Designing an antibody against a Halorubrum MarR family regulator

The target, a MarR family transcriptional regulator from Halorubrum: MDRINKTDFKILEALADGERNIAANIALEIDANRGYINNRFSYLLSRDLVQRVGPKERSGLYQITEKGEVAVEHKQKYINDTVDNFESFVEDRLSEQTDSG

The starting antibody Fv, numbered sequentially along each chain: VH: DVQLQESGPSLVKPSQTLSLTCSVTGDSGRPRRWSWIRKFPGNRLEYMGYVFTSGDTDYNPSLKSRISITRDTSKNQYYLDLNSVTTEDTATYYCANRPLGYWGQGTLVTVSA VL: DIVLTQSPATLSVTPGNSVSLSCRASQSVEILLHWYQQKSHESPRLLIKYASNRESGIPSRFRGRGRGTRFRLSINSVETEDFGMYFCQQRRGGTYTFGGGTKLEIK

Predicted structure:
Amino acid sequence: MDRINKTDFKILEALADGERNIAANIALEIDANRGYINNRFSYLLSRDLVQRVGPKERSGLYQITEKGEVAVEHKQKYINDTVDNFESFVEDRLSEQTDSG
Amino acid sequence: DVQLQESGPSLVKPSQTLSLTCSVTGDSGRPRRWSWIRKFPGNRLEYMGYVFTSGDTDYNPSLKSRISITRDTSKNQYYLDLNSVTTEDTATYYCANRPLGYWGQGTLVTVSA
Amino acid sequence: DIVLTQSPATLSVTPGNSVSLSCRASQSVEILLHWYQQKSHESPRLLIKYASNRESGIPSRFRGRGRGTRFRLSINSVETEDFGMYFCQQRRGGTYTFGGGTKLEIK
Repeated sequence: MDRINKTDFKILEALADGERNIAANIALEIDANRGYINNRFSYLLSRDLVQRVGPKERSGLYQITEKGEVAVEHKQKYINDTVDNFESFVEDRLSEQTDSG
Repeated sequence: DVQLQESGPSLVKPSQTLSLTCSVTGDSGRPRRWSWIRKFPGNRLEYMGYVFTSGDTDYNPSLKSRISITRDTSKNQYYLDLNSVTTEDTATYYCANRPLGYWGQGTLVTVSA
Repeated sequence: DIVLTQSPATLSVTPGNSVSLSCRASQSVEILLHWYQQKSHESPRLLIKYASNRESGIPSRFRGRGRGTRFRLSINSVETEDFGMYFCQQRRGGTYTFGGGTKLEIK
């Protein structure tokens, strides 16, 4: 996730409230171009920061993943460039939270 | 289950800073927006702003010069500071999460000499 | 600034009858229009999100509709527990504003 940007964090923050949503609603909430937001959702999917939900793949409904929640929680480490590989950092933190056993 | 509780003084003098705390119990600690809303006498609601778990904030432009919303995630507490209050700031103050899906009980703050 | 105008300000109804509450936006909010109920001595309660989606636990007698600038909340067969204040709210562009409210009271 070497080019996660400000808009991506805004999308993740809007989804972090635990709500399912469509990209069009998120674009309106954050006052962003719809086509641009669709491209950012494709990126966020490819990095496993969001996931599609619902009975069909084309339902258009998204939810933040646990990886996405860890990423948005540690946004400042990415912005301040205080870790060598932000995705590895996020994966390590995710493993600490989900390993119970 | 998640519970939110507002606390702070019920009486504040004009020109002082109104300071309130939202204490949260039963929450998993997952990243969220923590909002403050107030209800004036006469039933008018005003959204004041939020702080996100990361520390990011967004404020109602009408309050932007006077408001500060902060958090202490280690205490699971979220704070409202409103500077330079007048009698027009008399209201019931609520904290909320999940874009206003869960609300605290509210605390009445009276601004009076 | 998006202004939400609710009408009527007060609506008196006999339980069992149906009512419809109006919310008008000064500019389009698409479907980013939400409805809240506040009973006496209680905190506001989210009823409807995104114009028409009932929140979990909200009775089916509450129905929202609309898009753009004109929205309605219908309550079929009003029950005594439904009396109180009703507010609409918009969230377009991250600016959250509430309407002035409609008071639903017993006739």

The site is largely helical and acidic. The heavy chain meets target Glu13, Ala16, Asp17, Glu69, Val72 and Lys75, while the light chain lies around target Asn21, Asn25, Leu28 and Glu29. All structures and binding effects here are computed, and would need experiments to confirm them. Each design is compared with the best so far, called the working design.

What does heavy-chain p.Pro31Ile do in CDR-H1?

Prediction: Binding is essentially unchanged, and the starting sequence remains the working design. Isoleucine keeps proline's contacts with target Glu69 and Val72 and also reaches Ala16 and Glu73, while light-chain Leu32 loses contact with target Asn25. The extra packing brings no net gain.

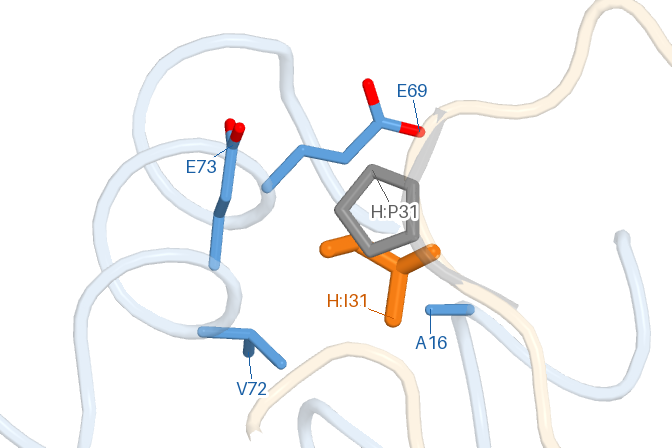
Heavy-chain p.Pro31Ile beside target Ala16, Glu69, Val72 and Glu73, with the old side chain gray, the new one orange and target residues blue. Each close-up shows one of several predicted models, with close polar atoms joined by dashes; the discussion ignores those that don't recur across predictions.

What about heavy-chain p.Pro31Ile + p.Arg33Tyr, both in CDR-H1?

Prediction: The pair is expected to weaken binding greatly and is dropped. No reliable bound arrangement emerges. Arg33 had packed against target Ala14 and formed a salt bridge with Asp17. Since Ile31 alone was tolerated, losing that positive charge is the likelier cause.

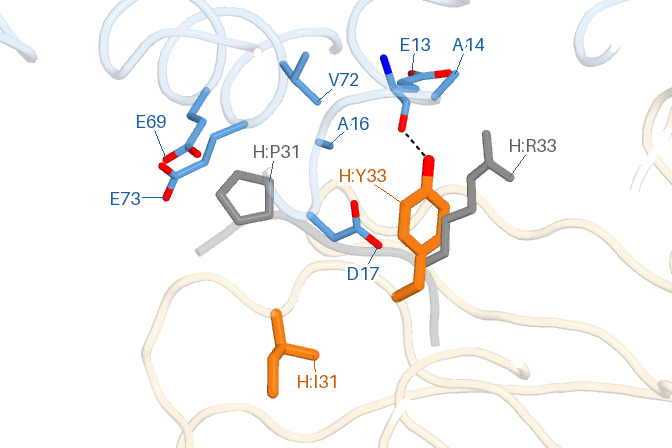
Heavy-chain p.Pro31Ile + p.Arg33Tyr near target Glu13, Ala14, Asp17 and Glu69.

How does heavy-chain p.Arg32Gln + p.Asp58Phe, in CDR-H1 and CDR-H2, fare?

Prediction: It is predicted to strengthen binding and becomes the working design. Arg32 only grazed target Asp17, and glutamine grazes Ala16 and Asp17. Neither residue at heavy-chain position 58 touches the target consistently. The contacts do not explain the gain, and neither substitution can be credited alone.

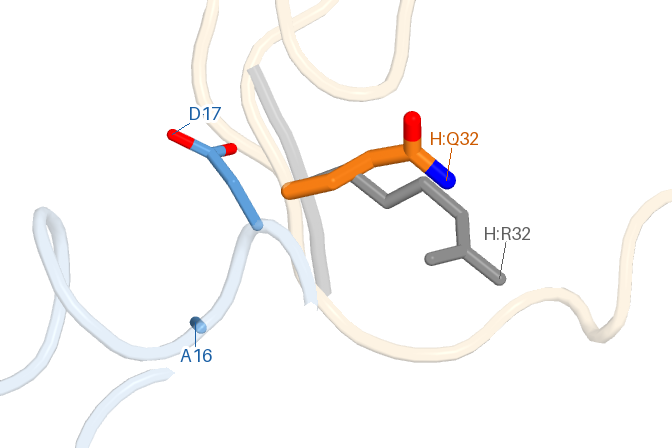
Heavy-chain p.Arg32Gln beside target Ala16 and Asp17.

What follows from light-chain p.Glu30Thr + p.Gly93Arg, in CDR-L1 and CDR-L3?

Prediction: Modelled binding is much weaker, so both are discarded. The complex cannot be placed with confidence. Glu30 had rested against target Leu28, and Gly93 had made backbone-to-backbone hydrogen bonds with target Leu28 and Glu29. So close an approach may need glycine's small size, though either substitution could be responsible.

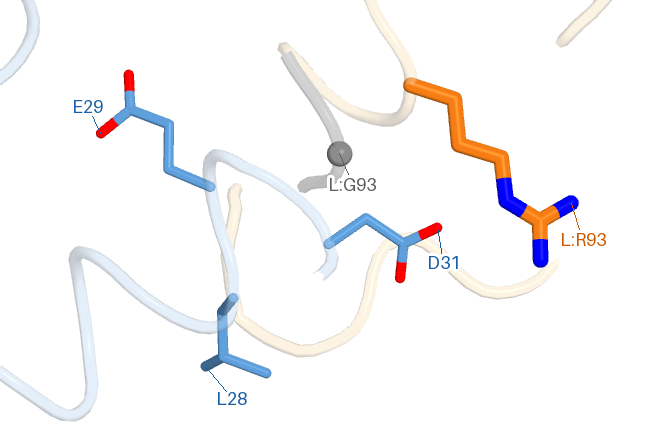
Light-chain p.Gly93Arg beside target Leu28, Glu29 and Asp31.

What happens with heavy-chain p.Asp56Ile + light-chain p.Glu30Gly, in CDR-H2 and CDR-L1?

Prediction: This design is predicted to weaken binding sharply and is not kept. Its bound position is uncertain. Although close to the like charge of target Glu13, Asp56 had a salt bridge with target Lys75 and a hydrogen bond to Gln76, which isoleucine's side chain cannot supply. Glycine also removes the side chain that met target Leu28. Either loss may matter.

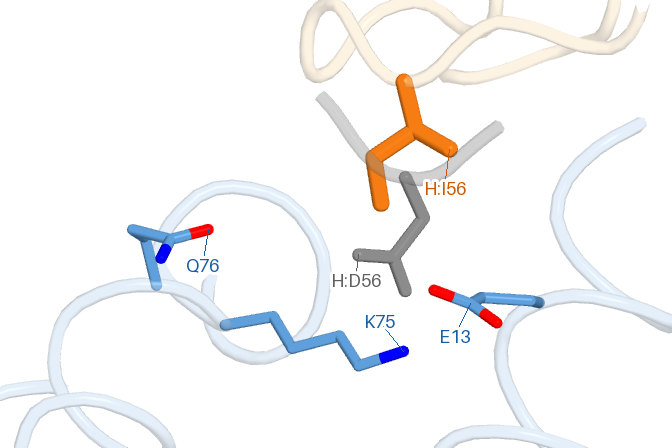
Heavy-chain p.Asp56Ile beside target Glu13, Lys75 and Gln76.

What is the effect of heavy-chain p.Arg33Asn in CDR-H1?

Prediction: On its own it greatly weakens computed binding, and arginine stays. The salt bridge and backbone hydrogen bond to target Asp17 disappear, with asparagine only brushing Glu13 and Asp17. The antibody shifts, gaining some contacts but pulling heavy-chain Asp56 off target Lys75 and Gln76. Together with the tyrosine result, this suggests the acidic patch needs a long, positive side chain.

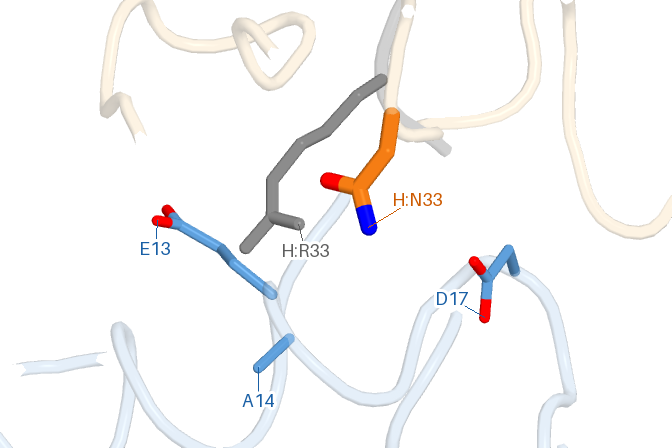
Heavy-chain p.Arg33Asn beside target Glu13, Ala14 and Asp17.

And heavy-chain p.Pro99Gly in CDR-H3?

Prediction: The substitution is predicted to strengthen binding and joins the working design. Proline hardly touched target Asp17, whereas glycine hydrogen-bonds to it through the backbone, plausibly using the amide hydrogen that proline lacks. Target Glu13 also gains a salt bridge from heavy-chain Arg33 and a hydrogen bond from heavy-chain Tyr50.

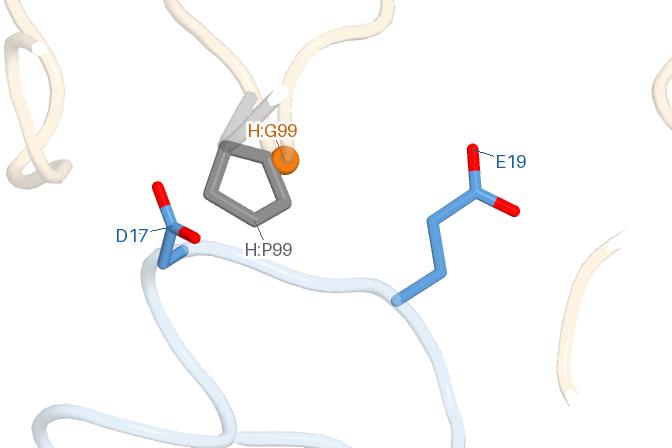
Heavy-chain p.Pro99Gly beside target Asp17 and Glu19.

How does heavy-chain p.Phe52Tyr + light-chain p.Arg91Tyr, in CDR-H2 and CDR-L3, compare?

Prediction: Binding is expected to be far weaker, and the working design stands. Tyr52 keeps phenylalanine's packing against target Ala16 and Val72 but loses Glu13. Tyr91 makes a backbone hydrogen bond to target Asn25, where arginine only skimmed Glu29. The antibody moves, and heavy-chain Arg33 and Tyr50 both let go of target Glu13, which may outweigh the new contacts.

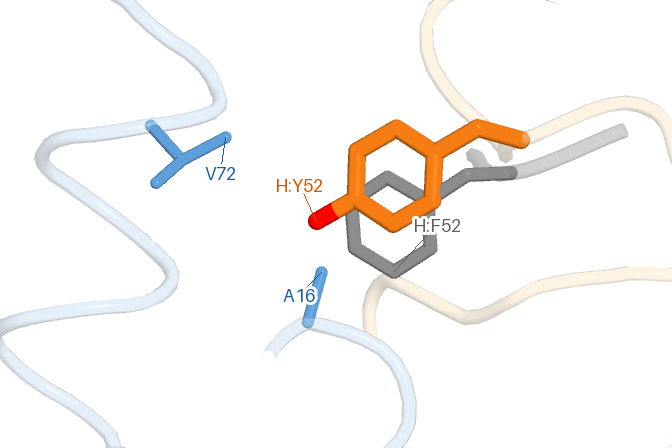
Heavy-chain p.Phe52Tyr beside target Ala16 and Val72, with the old binder laid onto the new pose.

What does heavy-chain p.Pro31Ile do in the current working design?

Prediction: Here it is predicted to weaken binding greatly, so proline is retained. Isoleucine again reaches target Ala16 and Glu73, but gives up Val72. Heavy-chain Arg33 moves its salt bridge from target Glu13 to Asp17, and heavy-chain Tyr50 loses its bond to Glu13. The once neutral substitution seems to cost more now that these Glu13 contacts are there to lose.

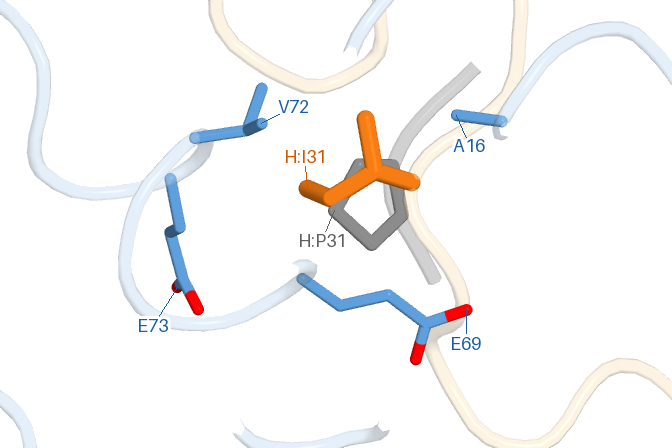
Heavy-chain p.Pro31Ile beside target Ala16, Glu69, Val72 and Glu73.

What comes of light-chain p.Ile31Arg + p.Gly94Asn, in CDR-L1 and CDR-L3?

Prediction: Together they strengthen modelled binding, and both are carried forward. Ile31 had packed against target Asn25, but arginine finds no lasting partner. Asn94 preserves glycine's backbone hydrogen bond with target Glu29, and heavy-chain Pro31 loses contact with target Val72. These contacts leave the gain unexplained, though added positive charge might suit the acidic surface.

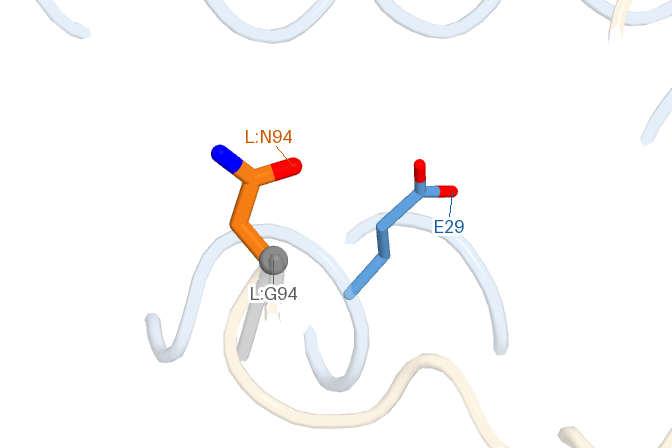
Light-chain p.Gly94Asn beside target Glu29.

What about light-chain p.Tyr96Trp in CDR-L3?

Prediction: Computed binding stays about level, and the substitution is not adopted. Neither ring makes steady contact with the target, so the larger one apparently has little to add.

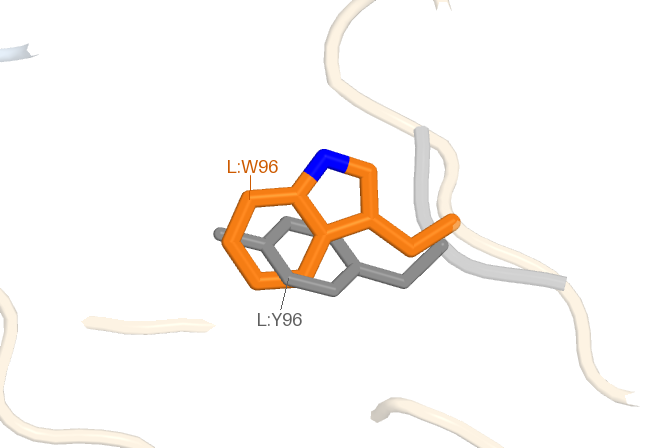
Light-chain p.Tyr96Trp, with no target residue close enough to draw.

And light-chain p.Thr95Arg in the same loop?

Prediction: No appreciable change in binding is expected, and threonine stays. Neither side chain engages the target consistently. Extra positive charge is evidently not enough by itself.

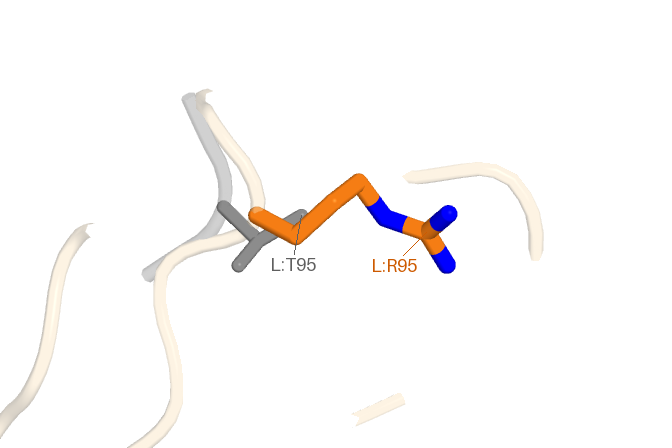
Light-chain p.Thr95Arg, with no target residue close enough to draw.

How does heavy-chain p.Phe52Lys + light-chain p.Arg91Tyr fare?

Prediction: The pair is predicted to weaken binding severely and is set aside. Lysine abandons phenylalanine's packing against target Glu13, Ala16 and Val72 for a salt bridge with Glu29. Tyr91 hydrogen-bonds to target Arg20 and Asn25. As the antibody shifts, heavy-chain Arg33 loses target Glu13 and heavy-chain Pro31 loses target Glu69. The new polar contacts appear a poor trade.

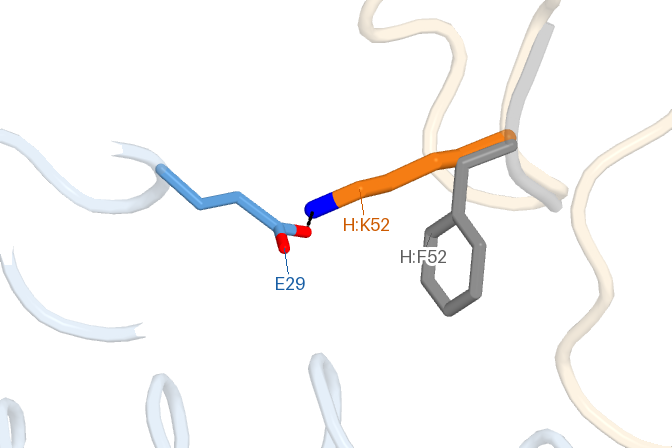
Heavy-chain p.Phe52Lys beside target Glu29, with the old binder laid onto the new pose.

What does heavy-chain p.Phe52Tyr do alone?

Prediction: It greatly weakens computed binding, so phenylalanine remains. No dependable complex emerges. Tyrosine adds only a hydroxyl, which suggests that the patch around target Ala16 and Val72 has little room for a polar group. That fits the lysine result too, and leaves the effect of light-chain Tyr91 unresolved.

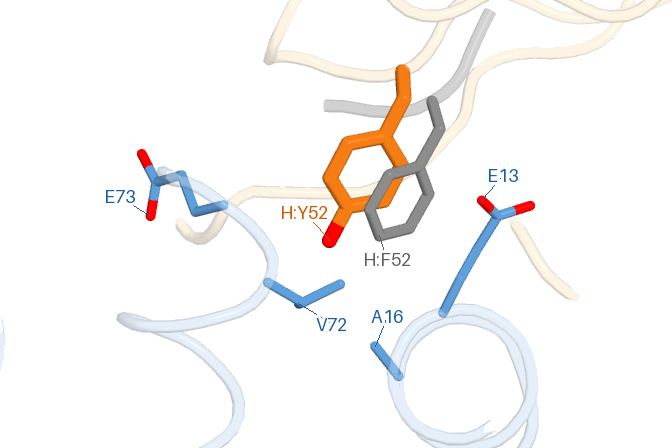
Heavy-chain p.Phe52Tyr near target Glu13, Ala16, Val72 and Glu73, with the variant laid onto the earlier design's pose.

What happens with heavy-chain p.Pro31Ile + p.Gln32Arg in CDR-H1?

Prediction: Binding is expected to fall steeply, and neither substitution is kept. The bound arrangement is too uncertain to interpret. Pro31 had rested on target Glu69, while Gln32 only grazed target Asp17. Ile31 was already costly in a recent working design, so the restored arginine cannot be singled out.

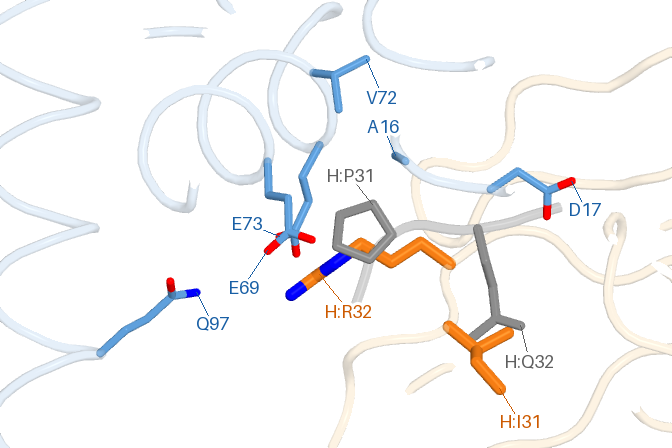
Heavy-chain p.Pro31Ile + p.Gln32Arg near target Ala16, Asp17, Glu69 and Val72, with the variant laid onto the earlier design's pose.

The best design carries heavy-chain p.Arg32Gln + p.Asp58Phe + p.Pro99Gly and light-chain p.Ile31Arg + p.Gly94Asn. It is predicted to bind far more strongly than the start, with a confidently modelled interface.

Its sequence: VH: DVQLQESGPSLVKPSQTLSLTCSVTGDSGRPQRWSWIRKFPGNRLEYMGYVFTSGDTFYNPSLKSRISITRDTSKNQYYLDLNSVTTEDTATYYCANRGLGYWGQGTLVTVSA VL: DIVLTQSPATLSVTPGNSVSLSCRASQSVERLLHWYQQKSHESPRLLIKYASNRESGIPSRFRGRGRGTRFRLSINSVETEDFGMYFCQQRRGNTYTFGGGTKLEIK

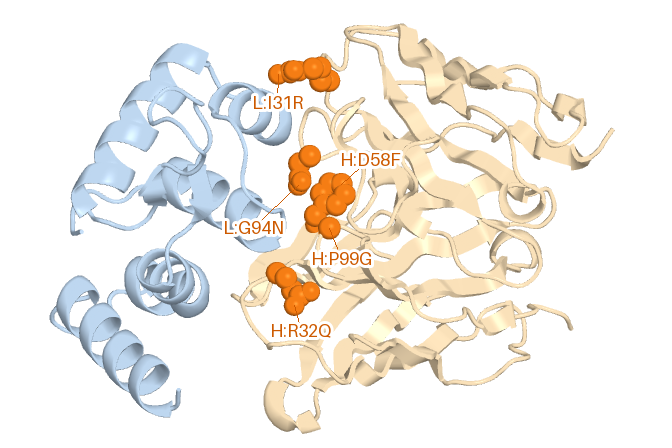
The final complex, with the target pale blue, the binder pale orange and side chains that differ from the start as orange spheres.

What does this target want from a binder?

The predictions favor well-placed partners for its acidic residues: heavy-chain Arg33 bridging target Glu13 and Glu29, heavy-chain Tyr50 hydrogen-bonding to target Glu13, and the backbone of heavy-chain Gly99 reaching target Asp17. Heavy-chain position 52 needs a nonpolar ring against target Ala16 and Val72, and position 31 does best as proline once the Glu13 contacts form.

The modelled interface also retains heavy-chain Arg30 opposite target Glu69 and heavy-chain Asp56 opposite target Lys75. Light-chain Glu30, Leu32 and Tyr50 cover the stretch from target Asn21 to Glu29, while light-chain positions 93 and 94 bind through their backbones. These roles are less certain, since none is tested alone.

The predictions argue against neutral side chains at heavy-chain 33, polar ones at heavy-chain 52, and substitutions that gain contacts by loosening the hold on target Glu13.